The target is a DUF934 domain-containing protein from Betaproteobacteria. Its binding site combines a glycine-containing loop with a neighboring helical surface, where aromatic side chains lie among charged ones.

The target sequence, which may be one domain of the protein: MATLIRNRRIETGNPRSPEAGEVVRLEPHEDPAGVAARLATAARVEVNFPKFGDGRGYSIARLLRERYGYGGELRAVGEVARDNLSYLESAGFDAFELRDGEDPTEALAAFDDFSEAYQASAKRPVPLFRRRPA

The starting design, a 90-residue minibinder: GPQAVVGRFRRFLDQVLEYGKEPEVTPEDIAASLPVVLMFYNLELGYLRRVSPRAARELHRAIRGFIARAKEELAPRHRPAIDALERAVG

Predicted complex (target, then binder):
């Protein structure tokens, strides 16, 4: 069972529990323009990371926040682990479904370690894309 | 701390290199992924230069080492994206 980190907290329960609205999912090859009309009513948007080193999902997140103005939950799923949480956050993600086998306490601690550094130098307690001017 | 930041970046670079070796990965896929490497390099470099010049030098060496390995180990079709990263890093 995968573990959800959201708002810098480990959330208990099934991260895939039914939602009252549409869950919009994007694979790395998909163009977010194709889901733009669905963003206004989405319960959340999920972007899949089939491989750790596949950078396309980071670019999708940036487009969703910057070009399409998506303000809802943006969840990284798939190959999501301690080493990419802060990178995912800086790209615009605010929810993280850890892959099986990740220790959520260790992952959150690593997240907090990097947060302190970036807050001090980049003036960002939240992902970079959320701080961009309109 | 600073050494953990460098270590995490090295592990990320290793994963990008492994991704680039997969036979289904196209030049377009790599071209989409490497600018993300540069973005994270610059973010971490900004922090490390303030708190540990030694760690900042290690970060630079890590991305330079990644570029060298990518040139040696990835298929020739990926070279233009790797060259673009190299130009941007300096």
């Amino acid at each position: 069972m995968a573990t959800l980190i959201r708002n810098r907290r480990i959330e208990t329960g099934n991260p895939r529990s039914p939602e009252a609205g549409e869950v919009v999912r994007l694979e790395p090859h998909e163009d977010p323009a194709g889901v733009a009309a669905r963003l206004a009513t989405a319960a959340r948007v999920e972007v899949n990371f089939p491989k750790f080193g596949d950078g396309r999902g980071y670019s999708i997140a940036r487009l969703l926040r910057e070009r399409y103005g998506y303000g809802g939950e943006l969840r990284a799923v798939g190959e999501v682990a301690r080493d990419n949480l802060s990178y995912l956050e800086s790209a615009g993600f605010d929810a993280f479904e850890l892959r099986d086998g990740e220790d959520p306490t260790e992952a959150l601690a690593a997240f907090d370690d990097f947060s302190e550094a970036y807050q001090a130098s980049a003036k960002r307690p939240v992902p970079l894309f959320r701080r961009r001017p309109a | 701390g600073p050494q953990a930041v460098v270590g995490r970046f090295r592990r990320f670079l290793d994963q990008v290199l492994e991704y680039g070796k997969e036979p289904e990965v196209t030049p377009e896929d790599i071209a989409a992924s490497l600018p993300v490497v540069l973005m994270f390099y610059n973010l971490e470099l900004g922090y490390l230069r303030r708190v540990s010049p030694r760690a900042a030098r290690e970060l630079h060496r890590a991305i330079r080492g990644f570029i060298a390995r990518a040139k040696e180990e990835l298929a020739p079709r990926h070279r233009p994206a790797i060259d673009a990263l190299e130009r941007a890093v300096g």

All structures and outcomes described here are model predictions, and none comes from an experiment.

The binder's first helix reaches from the target loop at K51 to D54 across to target D83, Y87 and F114. Its second helix runs from target G55, R56 and Y58 toward A117 and Y118. Each variant is built on and compared with the parent sequence, meaning the best design so far. Mutations are always in the binder.

The first variant combines F9→M and Y19→D in helix 1. F9 only grazes target Y87, while Y19 lies against target K51, G53 and D54. The pair is predicted to destabilize the complex severely. M9 remains marginal, and D19 touches target K51 and hydrogen bonds to the G53 backbone but loses D54. Replacing a broad ring with a short acid near an acidic residue is a plausible cause, though the two mutations are not separated here.

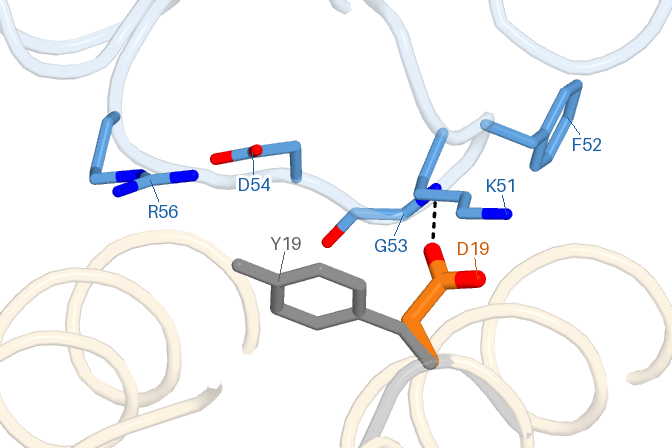
Y19→D beside target K51, G53 and D54, with the old side chain in gray, the new one in orange and target residues in blue. In every panel, a dashed line is a polar contact in that particular model; some don't hold up in repeat predictions, and the text doesn't count them.

R11→Y and V16→Q also lie in helix 1, where R11 forms a salt bridge with target D83, close to the like-charged R82, and V16 touches target G53. Predicted affinity is lower. Y11 rests against D83, and Q16 hydrogen bonds to the G53 backbone. Binder Q15 gains a hydrogen bond to target N84, while binder R8 loses its own to target S86. The new bonds may not repay the loss of that bond and the salt bridge.

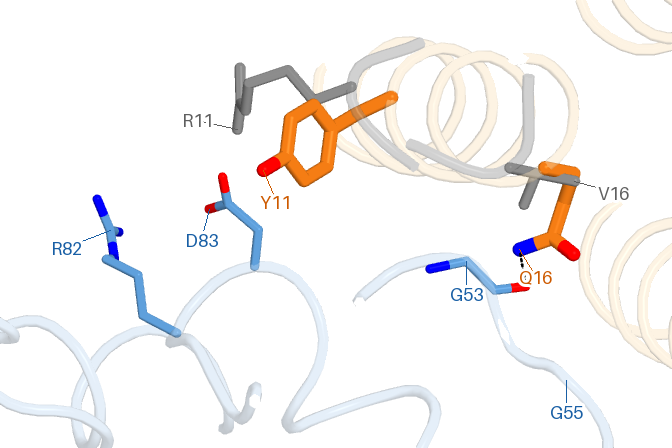
R11→Y and V16→Q with target G53, G55, R82 and D83.

R8→A changes a helix 1 arginine that lies along target D83, Y87 and F114 and hydrogen bonds to S86. The modelled interaction gets weaker. Alanine retains only the F114 contact, suggesting that this position needs length and a polar tip to engage the whole patch.

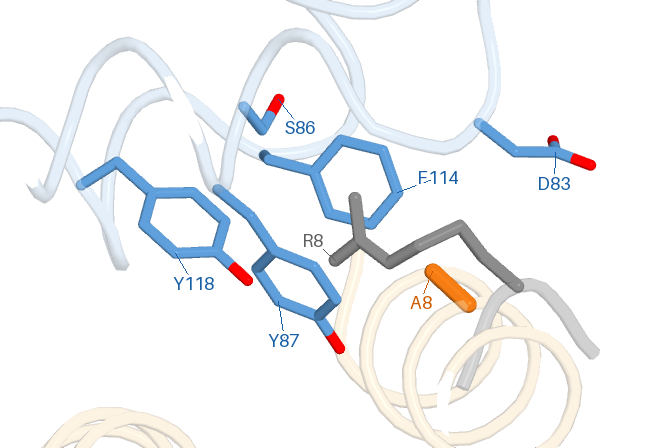
R8→A with target D83, S86, Y87 and F114.

In helix 2, V36→R replaces a valine nestled against target G55 and Y58. This is predicted to diminish binding sharply. The binder can no longer be placed reliably, so the new contacts are unknown. A long, charged side chain probably cannot fit where the helix approaches the target so closely.

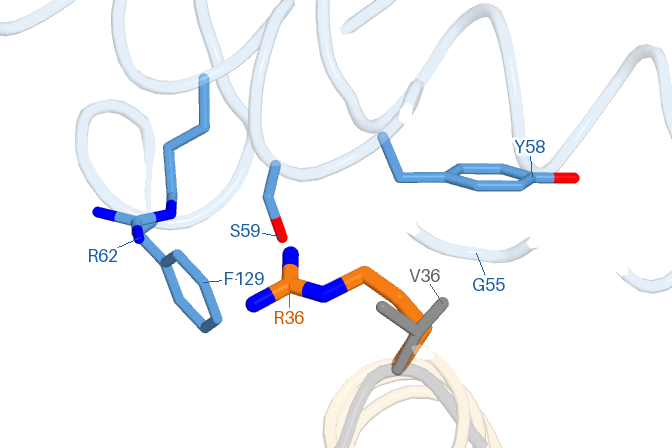
V36→R with target G55, Y58, S59 and R62.

D29→M and E44→D alter two acids in helix 2. D29 forms a salt bridge with target R56, and E44 touches and hydrogen bonds to target Y87. Together they are predicted to stabilize the complex greatly, and this variant becomes the parent sequence. M29 lies against R56, while D44 keeps Y87 and adds a hydrogen bond to target Y118. Binder Y19 also gains one to target D54. The shorter acid may sit better between the target tyrosines, although either mutation could contribute.

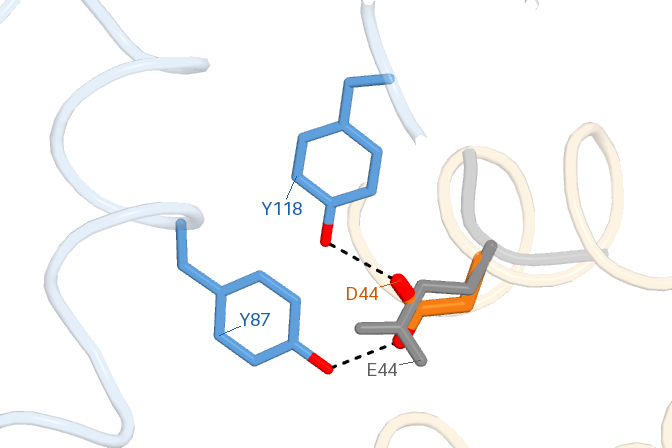
E44→D with target Y87 and Y118.

On this new parent, R11→M changes the arginine paired with target D83, and Y19→R changes the tyrosine that covers the target loop and now bonds to its D54. Predicted affinity is much lower. M11 touches D83 without pairing charges. R19 forms a salt bridge with D54 but brings its positive charge near target K51 and R56. Repulsion from such neighbors can outweigh a salt bridge, and may do so here.

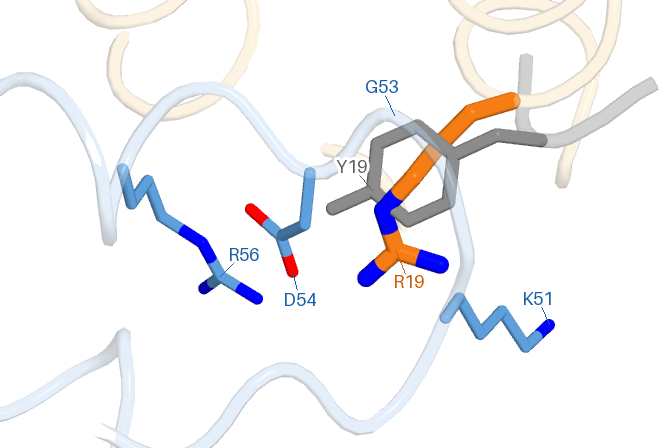
Y19→R with target K51, G53, D54 and R56.

V16→H and S33→H place a histidine on each interface helix. In the parent sequence, V16 touches target G53 and S33 hydrogen bonds to the backbone of target G55. The modelled interaction gets far weaker. H16 bonds to the G53 backbone, but H33 trades the G55 bond for contact with target D54, and binder Y19 loses its bond to that residue. The larger rings may crowd the loop.

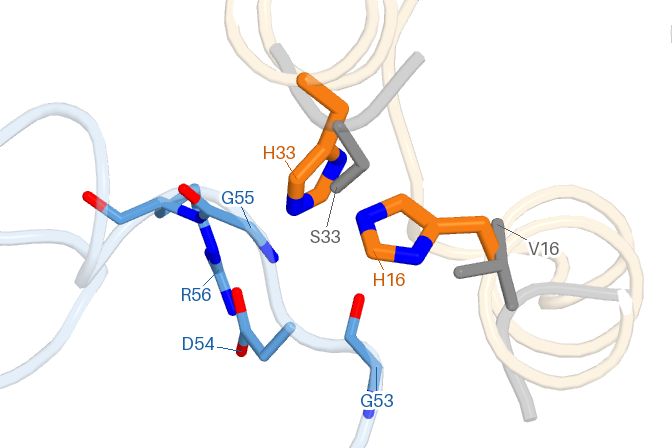
S33→H and V16→H with target G53, D54, G55 and R56.

Next come R8→I and F40→Y. In the current parent, R8 hydrogen bonds to target S86, Y87, Y118 and the D83 backbone, while F40 in helix 2 sits against target Y58 and Y87. The combination is predicted to diminish binding. I8 still touches target D83, Y87 and F114, but its side chain cannot hydrogen bond. Y40 keeps both aromatic partners and adds a bond to the Y87 backbone. The lost arginine network seems the likelier cost.

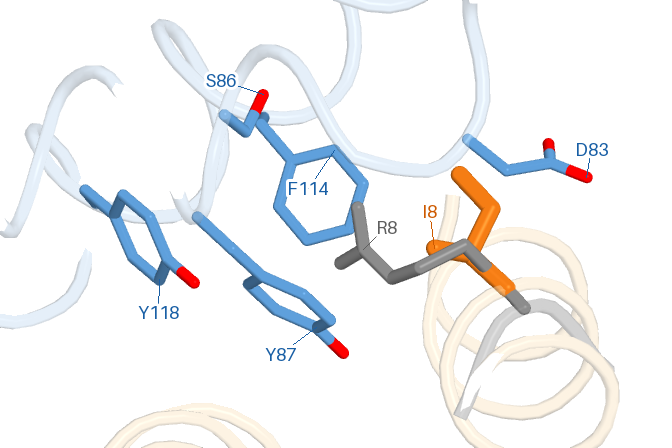
R8→I with target D83, S86, Y87, F114 and Y118.

Y19→N puts a small amide in place of the ring that spans target K51, G53 and D54. It is predicted to destabilize the complex strongly. N19 preserves the hydrogen bond to D54 but gives up the close fit along the loop. Because this mutation stands alone, it suggests that much of the tyrosine's value lies in the surface its ring covers.

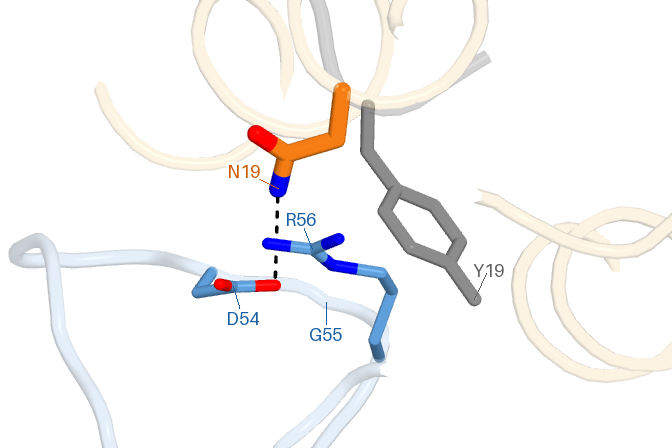
Y19→N near target D54, G55 and R56, with the old binder laid onto the new pose.

R8→A returns, now in a parent whose arginine bonds to target Y87, Y118 and the D83 backbone as well as S86. Predicted affinity is again lower. Alanine makes only glancing contact with Y87, and a closer approach of binder R11 to target D83 apparently cannot compensate.

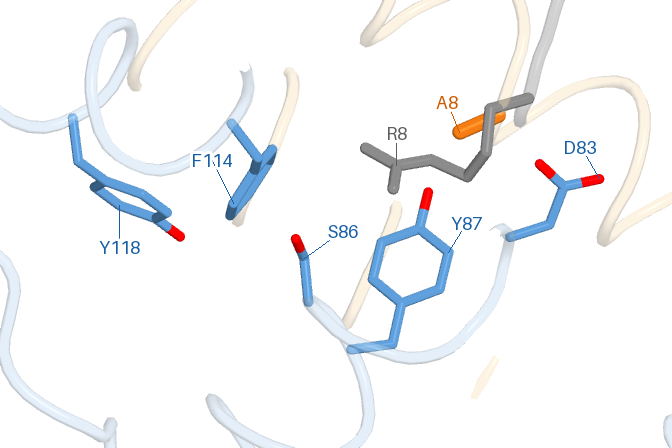
R8→A with target D83, S86, Y87 and Y118.

F40→M and Y47→V replace two aromatic residues of helix 2, the first touching target Y58 and Y87 and the second target A117. Predicted affinity is essentially unchanged, and the parent sequence is kept. M40 reaches the same tyrosines, V47 meets target F114, and binder L43 loses contact with target Y118. A flexible hydrophobic side chain seems able to stand in for the ring at position 40.

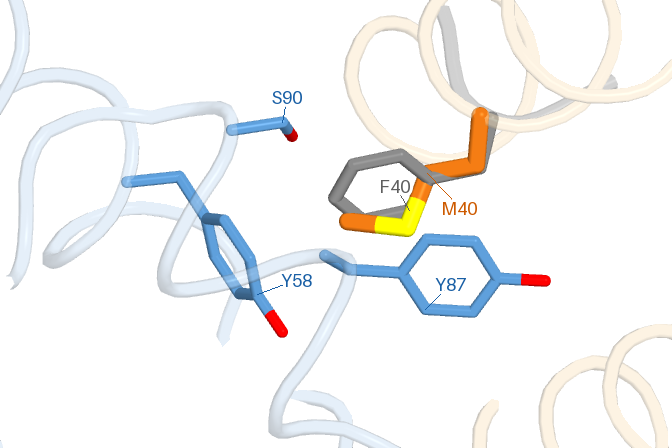
F40→M with target Y58, Y87 and S90.

Y19→D now appears alone, changing the tyrosine that rests on target K51, G53 and D54. The modelled interaction gets weaker. D19 again touches K51 and bonds to the G53 backbone, leaving D54 unengaged. As with asparagine, the short side chain probably covers too little of the loop.

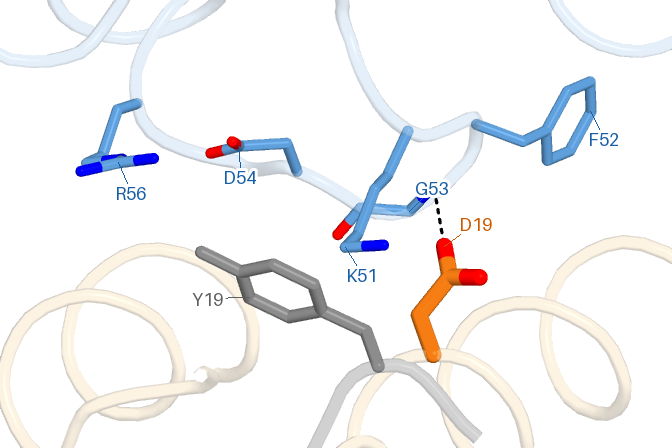
Y19→D with target K51, F52, G53 and D54.

R8→D and M39→E introduce two acids. R8 holds its network around target D83 and Y87, and M39 in helix 2 leans on target R62. The pair is predicted to destabilize the complex. The binder shifts, with D8 forming a salt bridge to target R82 and E39 one to R62. However, D8 sits near the like-charged D83 and lacks the arginine's hydrogen bonds, which likely outweighs the new charge pairs.

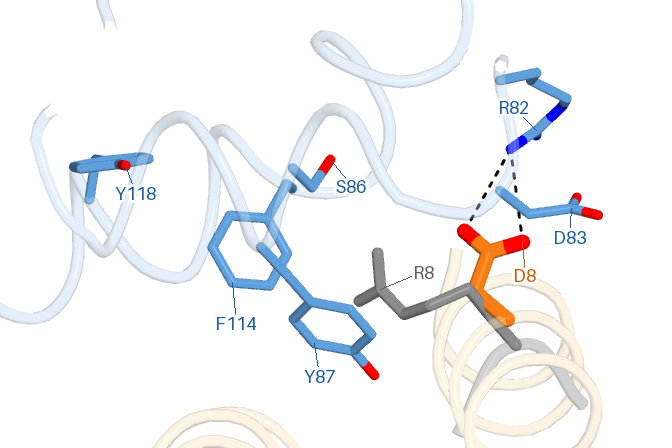
R8→D with target R82, D83, S86 and Y87.

G46→D adds a side chain to a helix 2 position that only brushes target S121. This is predicted to boost binding, and D46 joins the parent sequence. The aspartate has no persistent target contact in this model, so contacts do not explain the gain. Glycine is unusually flexible, and replacing it may steady the helix.

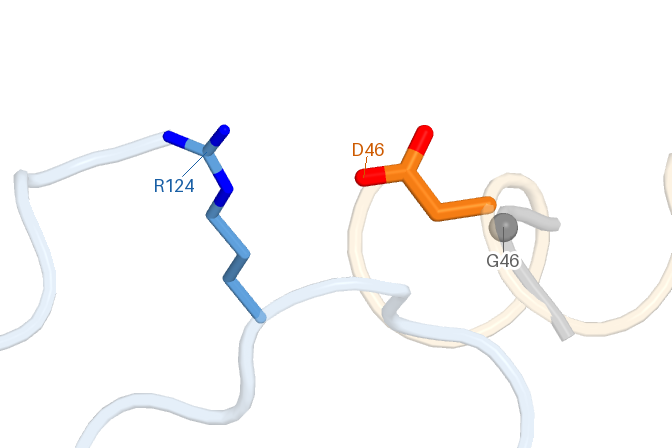
G46→D with target R124.

P35→D and V36→A change adjacent residues in helix 2. P35 has no lasting contact with the target, while V36 meets target G55 and Y58. The modelled interaction gets stronger, and both mutations are carried forward. D35 also lacks a steady partner and A36 keeps Y58, while binder A32 now reaches target G55 and binder F12 reaches Y58. Removing proline may regularize the helix, and alanine may allow a closer approach, but their contributions cannot be separated.

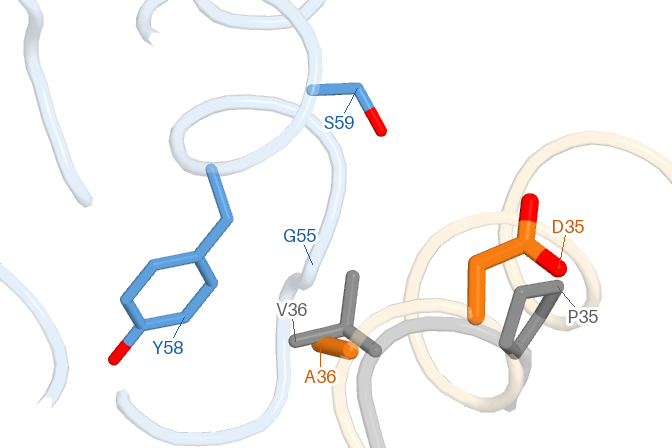
V36→A and P35→D with target G55, Y58 and S59.

D46→R reverses the charge of an aspartate that, in the updated parent, hydrogen bonds to target S121. Predicted affinity stays about level, so D46 remains. R46 only skims target S121, A122 and R124. Tolerance of either charge fits the idea that replacing glycine matters more here than any particular contact.

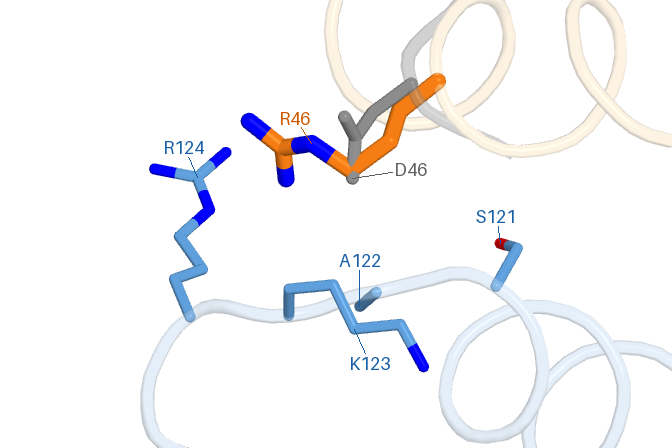
D46→R with target S121, A122, K123 and R124.

M29→D and R50→F lie toward opposite ends of helix 2, where M29 rests against target R56 and R50 scarcely reaches target S121. The modelled interaction is about as strong as before, and neither mutation is kept. D29 restores the R56 salt bridge, and F50 grazes target Y118. The start of helix 1 gains contacts with target D113, while binder R8 loses its bonds to target Y87 and Y118, and binder Y19 its bond to target D54. These gains and losses may cancel.

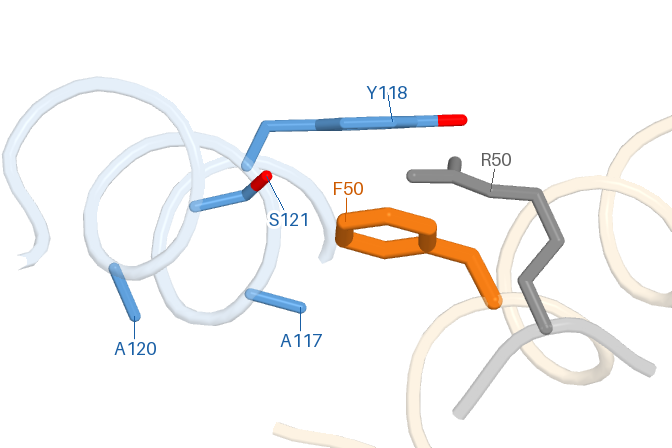
R50→F with target A117, Y118, A120 and S121.

The best design overall carries D29→M, P35→D, V36→A, E44→D and G46→D. Its predicted affinity is much higher than that of the start, and its interface is modelled with confidence.

Its sequence: GPQAVVGRFRRFLDQVLEYGKEPEVTPEMIAASLDAVLMFYNLDLDYLRRVSPRAARELHRAIRGFIARAKEELAPRHRPAIDALERAVG

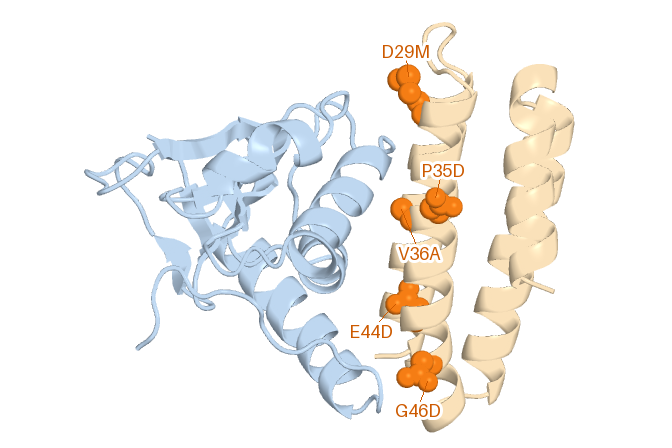
The whole final complex, with the target in pale blue, the binder in pale orange and side chains that differ from the start as orange spheres.

Against this target, the predictions favor two anchors on the binder's first helix. One is tyrosine at position 19, covering the target loop and hydrogen bonding to its D54. The other is arginine at position 8, reaching target D83, S86, Y87 and Y118. Every variant that replaces either has lower predicted affinity, even when new salt bridges form. Binder R11, paired with target D83, also looks worth keeping, though it is only changed alongside other residues.

On the second helix, the predictions favor small residues at 33 and 36 near target G55 and Y58, a hydrophobic side chain at 40 against target Y58 and Y87, and aspartate at 44 linking target Y87 and Y118. These preferences rest mostly on paired mutations. Position 29 appears to accept methionine or aspartate, and position 46 either charge. The models argue against a bulky charged residue at 36, histidines together at 16 and 33, glycine at 46 and possibly proline at 35.